# Side-chain replacements in a nanobody against a DUF542 domain-containing protein

The target is a DUF542 domain-containing protein.

Target sequence: MTTATQSIREIVSSQPTAAAVLQRFDIDVCAQANESLNEACAHLQLSIEQVMEKLEDGAGMQDGARRANPSEFTPSRLIQHIVRVHHKNVRQELPQLVEMAHAIADKHSERAPELRKVELLVAELHAEMCEHLRKEEHVLFPYIAQVDEAPLLAFRPPQQCFSQVGQPVFVMVQEHERALLMLTELRQLTNDFKPPVWACAGFAALYEGMRGFATNLEEHIRLENDVLFPQAIAMEAELMQPGLVQAGAQ

Starting nanobody, numbered sequentially along its chain: EVQLLESGGGEVQPGGSLRLSCAASGFDELVLWSSWYRQAPGKQREWVSTIFANGSTKYAESVKGRFTISRDNAKNTLYLQMSSLRAEDTAVYYCAKMVFVVDPSTGIYRLEMYWGQGTLVTVKP

In silico complex, binder last:
Amino acid sequence: MTTATQSIREIVSSQPTAAAVLQRFDIDVCAQANESLNEACAHLQLSIEQVMEKLEDGAGMQDGARRANPSEFTPSRLIQHIVRVHHKNVRQELPQLVEMAHAIADKHSERAPELRKVELLVAELHAEMCEHLRKEEHVLFPYIAQVDEAPLLAFRPPQQCFSQVGQPVFVMVQEHERALLMLTELRQLTNDFKPPVWACAGFAALYEGMRGFATNLEEHIRLENDVLFPQAIAMEAELMQPGLVQAGAQ
Amino acid sequence: EVQLLESGGGEVQPGGSLRLSCAASGFDELVLWSSWYRQAPGKQREWVSTIFANGSTKYAESVKGRFTISRDNAKNTLYLQMSSLRAEDTAVYYCAKMVFVVDPSTGIYRLEMYWGQGTLVTVKP
């Protein structure tokens, strides 16, 4: 069976990255789910050859991601991964979810009054994440990268240097806790992102988008809290007092 | 055995003062910061104040100017001096410490939060 004759539903089910690829071509994976790829491309006057090529590229990217374990990265490489995968996801997806939540709440809040609270929480999460990412990318992550590079540059801070990374780490961990609490409240309001049986495709797409965002944000926070920040603290401590943390690493 | 034990809670009139203590024992690891949290009945636990390893401090906006966090490293004890107490300060107060841990079997670093059992502060209406 060739991809060209498969339905959009079959393609999305068999290839996890396919939904994103098809959406970049303006193929509505919900409304056109029963169309074959041939039919969807014909309706939109798309080159099926170009769409199939991008579907194959997406499969290759998924294979690369499966081989790399971000928990094993150096701090600098982990920062690059977090920014390119997770911070990018926040910037791309969260503004769209804000707009979708508003539109769906306007349309359906009489039957589903919880949608107004969902709308408010998604907007609040967006505002807080924008500032959070700014602090990480412009202040904390550059500092962590500098500490990671210091041994190669023979850089040694003065003896009176204190742990400078601990205070911004505390702030980020607090902001992460707030974000996770907002996700918990979203899950409670939406019955774990399960739309009612009467929900239109847009309503269901909002909940699925929020589910995917929540999963990405939870992994994003895990990588920072459980991998990056402990490594940054260890490196800074070793730079200031060589051997302080080596007892368990030998 | 790691232990945090809070004391100093009790009943007080509005405008009054209390000093909370948190005795720590059994910590071999690096303590990155020590904090006070509180939980009023029916509410989520909220952060109150933190003192970092280098001695610097931070406070929640609701307690700035009224509460002072401090420590005595010789006694391994954390303090929260509370003054100008209000009815909204009524809560169970918890001591917490963030600890940097190295897993000796893997060499993997992690941050771990330890909590005390709490001490009740009641500000009478």
């Amino acid at each position: 069976m060739t991809t060209a004759t498969q339905s959009i539903r079959e393609i999305v089910s068999s290839q996890p990255t396919a939904a994103a690829v098809l959406q970049r071509f303006d193929i509505d994976v919900c409304a056109q789910a029963n169309e074959s790829l041939n039919e969807a491309c014909a309706h939109l006057q798309l080159s099926i050859e170009q769409v199939m090529e991008k579907l194959e590229d997406g499969a290759g990217m998924q294979d690369g991601a499966r081989r790399a374990n971000p928990s094993e990265f150096t701090p600098s490489r982990l920062i690059q991964h977090i920014v390119r995968v997770h911070h990018k996801n926040v910037r791309q997806e969260l503004p769209q979810l804000v707009e979708m939540a508003h539109a769906i709440a306007d349309k359906h809040s009489e039957r589903a009054p919880e949608l107004r609270k969902v709308e408010l929480l998604v907007a609040e999460l967006h505002a807080e994440m924008c500032e959070h990412l700014r602090k990480e990318e412009h202040v904390l992550f550059p500092y962590i990268a500098q500490v990671d590079e210091a041994p190669l540059l023979a850089f040694r801070p003065p003896q009176q240097c204190f742990s400078q990374v601990g205070q911004p780490v505390f702030v980020m961990v607090q902001e992460h806790e707030r974000a996770l609490l907002m996700l918990t409240e979203l899950r409670q309001l939406t019955n774990d992102f399960k739309p009612p049986v009467w929900a239109c495709a847009g309503f269901a797409a909002l909940y699925e988008g929020m589910r995917g965002f929540a999963t990405n944000l939870e992994e994003h926070i895990r990588l920072e809290n459980d991998v990056l920040f402990p490594q940054a603290i260890a490196m800074e401590a070793e730079l200031m007092q060589p051997g302080l943390v080596q007892a368990g690493a030998q | 055995e790691v232990q945090l034990l809070e004391s100093g809670g009790g009943e007080v009139q509005p405008g009054g003062s209390l000093r909370l203590s948190c005795a720590a024992s059994g910590f071999d690891e690096l303590v990155l910061w020590s904090s006070w949290y509180r939980q009023a009945p029916g509410k989520q636990r909220e952060w109150v104040s933190t003192i970092f390893a280098n001695g610097s401090t931070k406070y929640a906006e609701s307690v700035k100017g009224r509460f002072t966090i401090s420590r005595d490293n010789a006694k391994n004890t954390l303090y929260l001096q509370m003054s100008s107490l209000r009815a909204e300060d009524t809560a169970v107060y918890y001591c917490a410490k963030m600890v940097f841990v190295v897993d000796p079997s893997t060499g993997i670093y992690r941050l771990e939060m330890y909590w005390g059992q709490g001490t009740l502060v009641t500000v009478k209406p």

All structures and binding changes described here are computed predictions, not experimental observations.

## S35N and N54G

Against the starting design, S35N with N54G is predicted to leave the nanobody a poorer binder. Originally, S35 in the binder's CDR1 loop grazes target F170, and N54 in CDR2 rests on target F162. The variant has no reliable bound structure, so its new contacts are unknown. Glycine removes a side chain and loosens the backbone, a plausible cost, but either replacement could be responsible. The starting design remains the running best.

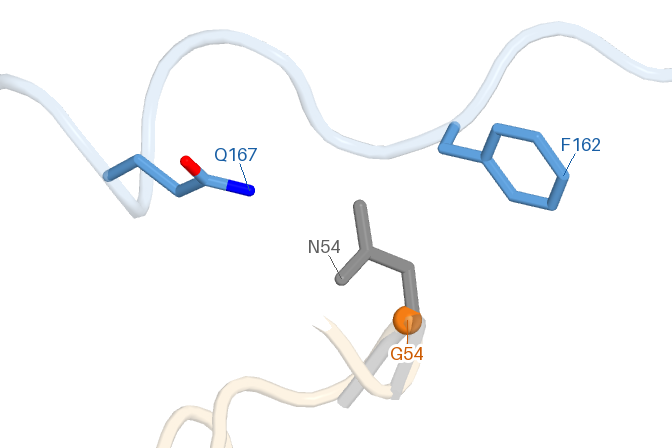
N54G, overlaid on the earlier design's pose, with the old residue in gray, the new one in orange and target F162 and Q167 in blue. These views use one predicted model apiece and draw its polar contacts as dashes; only those that persist from model to model count as bonds in the text.

## I108R

What I108R does, basically, is boost predicted binding. Binder I108, in CDR3, has no lasting contact with the target, whereas arginine forms a hydrogen bond to the backbone of target S71. Its long side chain ends in hydrogen-bond donors, which probably lets it use a polar site that isoleucine cannot. I108R is carried forward.

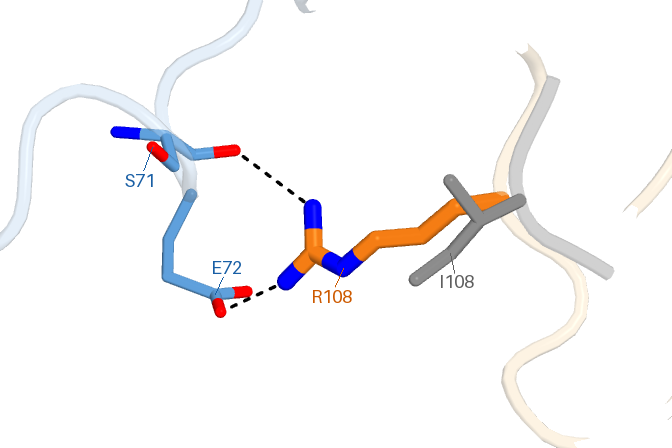
I108R beside target S71 and E72.

## L30W and Y109W

Together, L30W and Y109W push predicted binding sharply downward. Binder L30 in CDR1 has no consistent partner, while Y109 in CDR3 lies against target P230, A234 and V245. The variant cannot be placed on the target with confidence. Tryptophan may be too bulky for the tyrosine's site, although a disturbance of CDR1 is also possible. Neither replacement is kept.

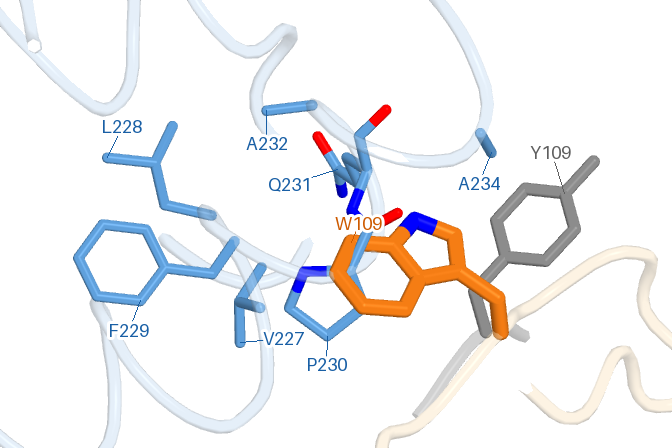
Y109W, overlaid on the earlier design's pose, near target residues including P230, Q231 and A234.

## F52Y and S56R

Following F52Y and S56R, both in CDR2, modelled binding is greatly reduced. In the running best, binder F52 sits against target Q167 and F170, and binder S56 hydrogen-bonds to that same glutamine. No dependable arrangement emerges for the variant. An added hydroxyl and a long, charged side chain might crowd this patch, but their effects cannot be separated. Both are dropped.

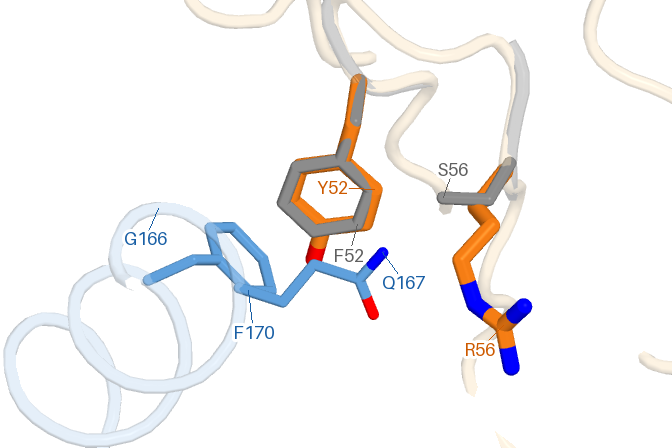
F52Y and S56R, overlaid on the earlier design's pose, with target G166, Q167 and F170.

## V31Y

V31Y is expected to strongly disfavor complex formation. Binder V31, in CDR1, makes no steady contact with the target, and the variant's binding position is uncertain, so contacts do not explain the loss. Perhaps the large ring reshapes the loop, whose next residues, L32 and W33, do touch the target. Valine stays.

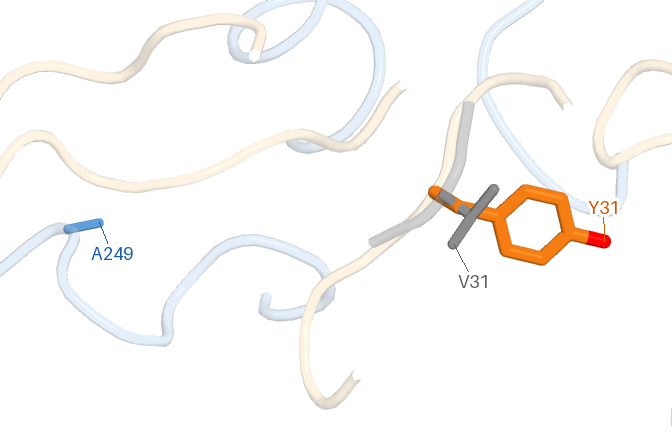
V31Y with target A249.

## E29N and W33M

The prediction for E29N with W33M places the variant far below the running best. In the binder's CDR1, E29 only brushes target G248, but W33 presses against V169 and F170 on a target helix. The variant yields no trustworthy complex. Exchanging a broad, rigid ring for flexible methionine may weaken that hydrophobic packing, though E29N could contribute. The pair is set aside.

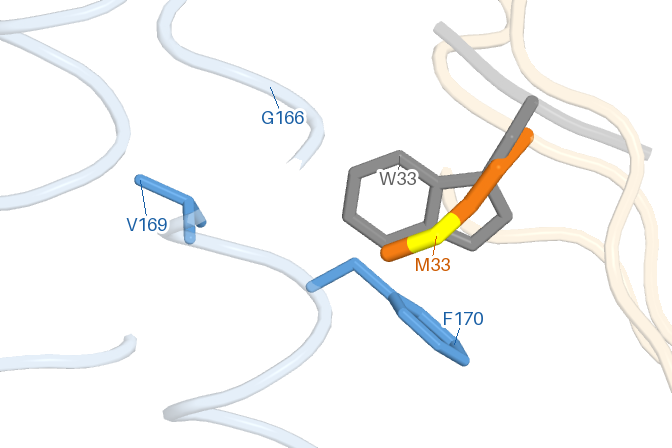
W33M with target G166, V169 and F170.

## L111F

Against the running best, L111F is predicted to make a much poorer binder. Leucine at this CDR3 position contacts target P230 and I233. Phenylalanine keeps both and also reaches target V169 and F229, so the contacts alone do not account for the result. The ring may be forced into a space better suited to leucine: touching more residues need not mean fitting better. Leucine is retained.

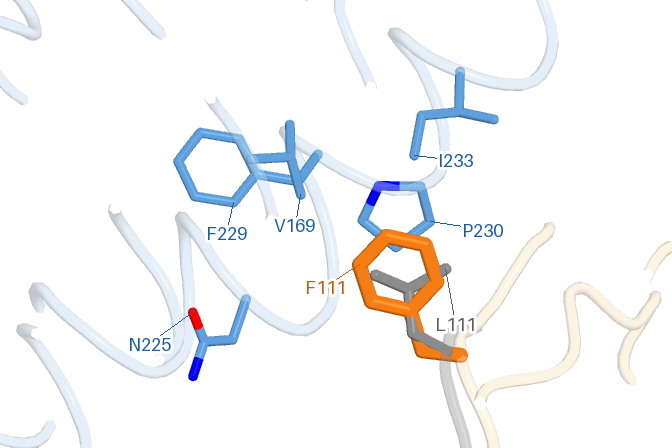
L111F among target V169, N225, F229, P230 and I233.

## E29S and S56N

What E29S and S56N do together is improve computed binding. Binder S29 skims target G248, as the glutamate does, and binder N56 preserves the serine's hydrogen bond to target Q167. With the partners unchanged, the cause is unclear. The amide may offer better bonding geometry, or CDR1 may benefit from a smaller, uncharged residue. Both replacements join I108R in the running best.

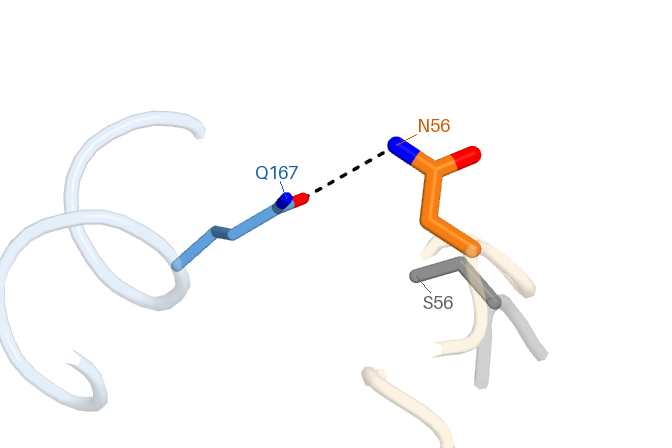
S56N beside target Q167.

## L32V

Basically, L32V pushes predicted binding downward. This CDR1 residue still touches target I233, but elsewhere binder N54 loses target F162, and binder F100 loses target P230 and I233. Valine is shorter and branches closer to the backbone, so maintaining its own contact may shift how the other loops sit. The running best keeps leucine.

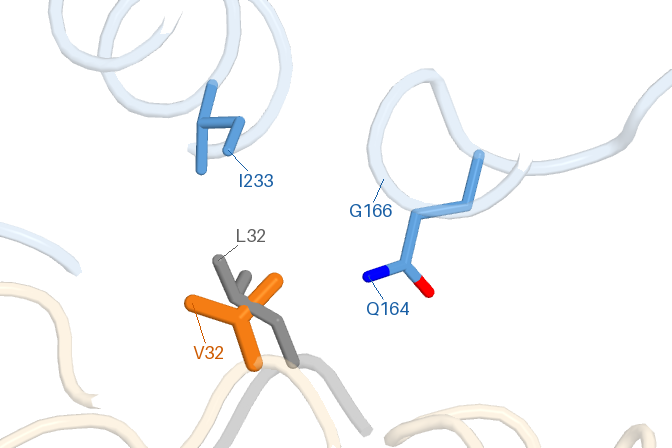
L32V with target Q164, G166 and I233.

## N56H

Following N56H, binding to the target is predicted to weaken. Histidine at this CDR2 position retains the hydrogen bond to target Q167 and adds packing against it, so no lost contact explains the decline. A compact amide may simply make that bond more comfortably than a ring can. Asparagine stays.

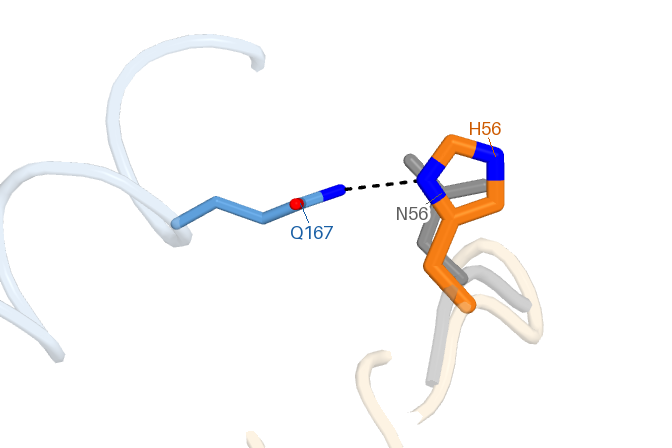
N56H beside target Q167.

## N54R and F100T

N54R with F100T is expected to weigh heavily against complex formation. Binder N54 in CDR2 leans on target F162, while F100 in CDR3 covers target P230, I233, A234 and V245. How the variant would sit is unresolved. Polar threonine may suit that hydrophobic surface poorly, or arginine may be too large beside target F162. Neither is carried forward.

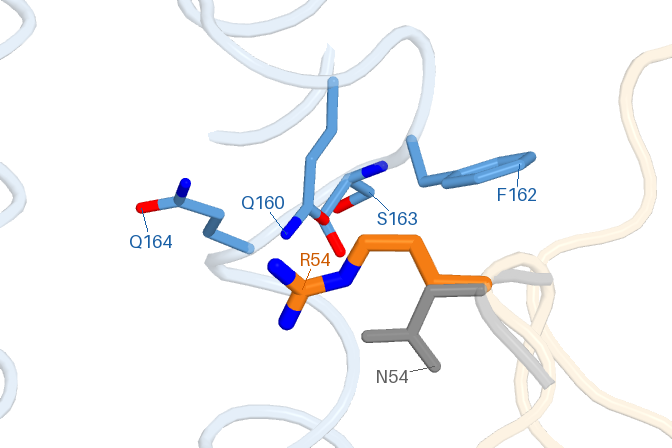
N54R, overlaid on the earlier design's pose, with target Q160, F162, S163 and Q164.

## F100V

Modelling places F100V above the running best. The smaller CDR3 side chain keeps target I233 and V245 while giving up P230 and A234. Meanwhile, CDR1 gains contacts: binder S29 nestles against target Q246 and hydrogen-bonds to its backbone, and binder L30 forms a backbone-to-backbone hydrogen bond with target L244. Removing the ring while staying hydrophobic plausibly lets this target loop settle against CDR1. F100V enters the running best.

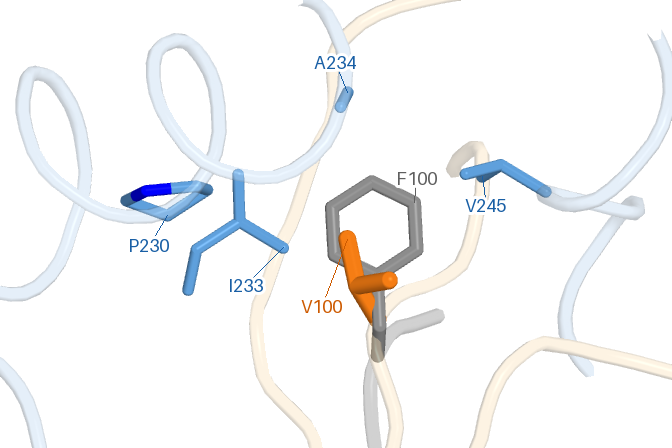
F100V with target P230, I233, A234 and V245.

## P104L and Y109I

Against the running best, P104L with Y109I is predicted to leave a far weaker binder. In CDR3, P104 rests on target G248 and Q250, whereas leucine scarcely reaches target A249. Binder I109 keeps target P230 and A234 but loses the tyrosine's contacts with Q231 and V245. The CDR1 hydrogen bonds to target L244 and Q246 also disappear. Proline's rigidity, tyrosine's reach or both may help hold the target loop in place. Both replacements are rejected.

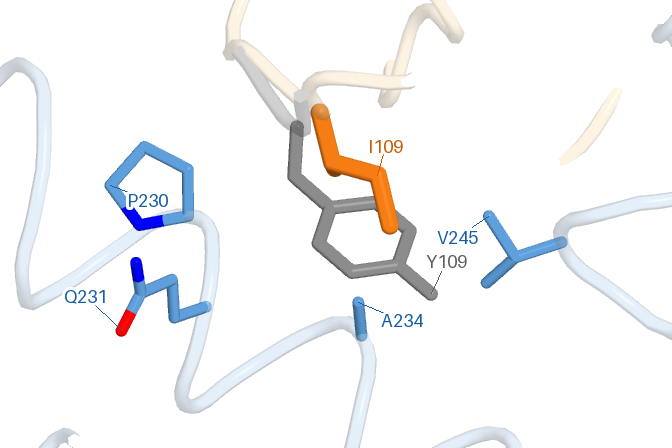
Y109I with target P230, Q231, A234 and V245.

## V102R

What V102R does, basically, is leave predicted binding about as it was. Binder V102, in CDR3, touches target Q246 and forms backbone-to-backbone hydrogen bonds with target Q246 and G248. Arginine has no persistent contact, and the contacts do not explain why that costs so little. The running best keeps valine.

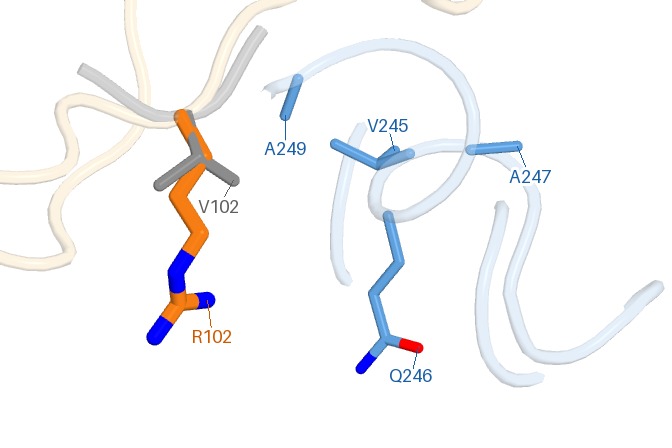
V102R with target V245, Q246, A247 and A249.

## E29S, S56N, F100V and I108R together

The best design overall carries these four replacements and is predicted to bind far better than the start. In its confidently modelled interface, binder R108 forms a salt bridge with target E72.

Final sequence: EVQLLESGGGEVQPGGSLRLSCAASGFDSLVLWSSWYRQAPGKQREWVSTIFANGNTKYAESVKGRFTISRDNAKNTLYLQMSSLRAEDTAVYYCAKMVVVVDPSTGRYRLEMYWGQGTLVTVKP

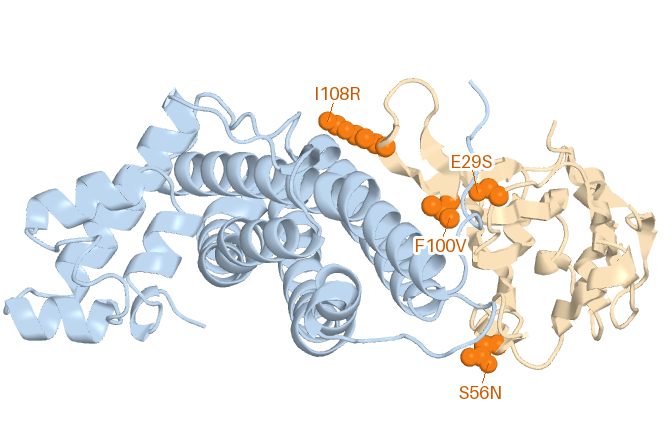
The whole final complex, with the target in pale blue, the binder in pale orange and side chains that differ from the start as orange spheres.

## What this target wants from a binder

The predictions favor well-fitted packing on two helical patches. Binder W33, W47 and F52 bring aromatic rings to target F170, supported by binder T50 and K58. Around target P230, I233 and A234, the favored binder residues are leucine at 32 and 111, compact valine at 100 and tyrosine at 109.

Polar contacts complete the favored interface: a small amide at binder position 56 for target Q167, and arginine at binder position 108 for target E72. The target loop from L244 to Q250 offers backbone hydrogen bonds to binder S29, L30, V102 and R110, although position 102 also tolerates arginine.

The predictions argue against rings in place of binder V31, N56 or L111, and against shortening L32. They also suggest caution in replacing binder W33, F52, N54, P104 or Y109, though that evidence comes only from paired replacements.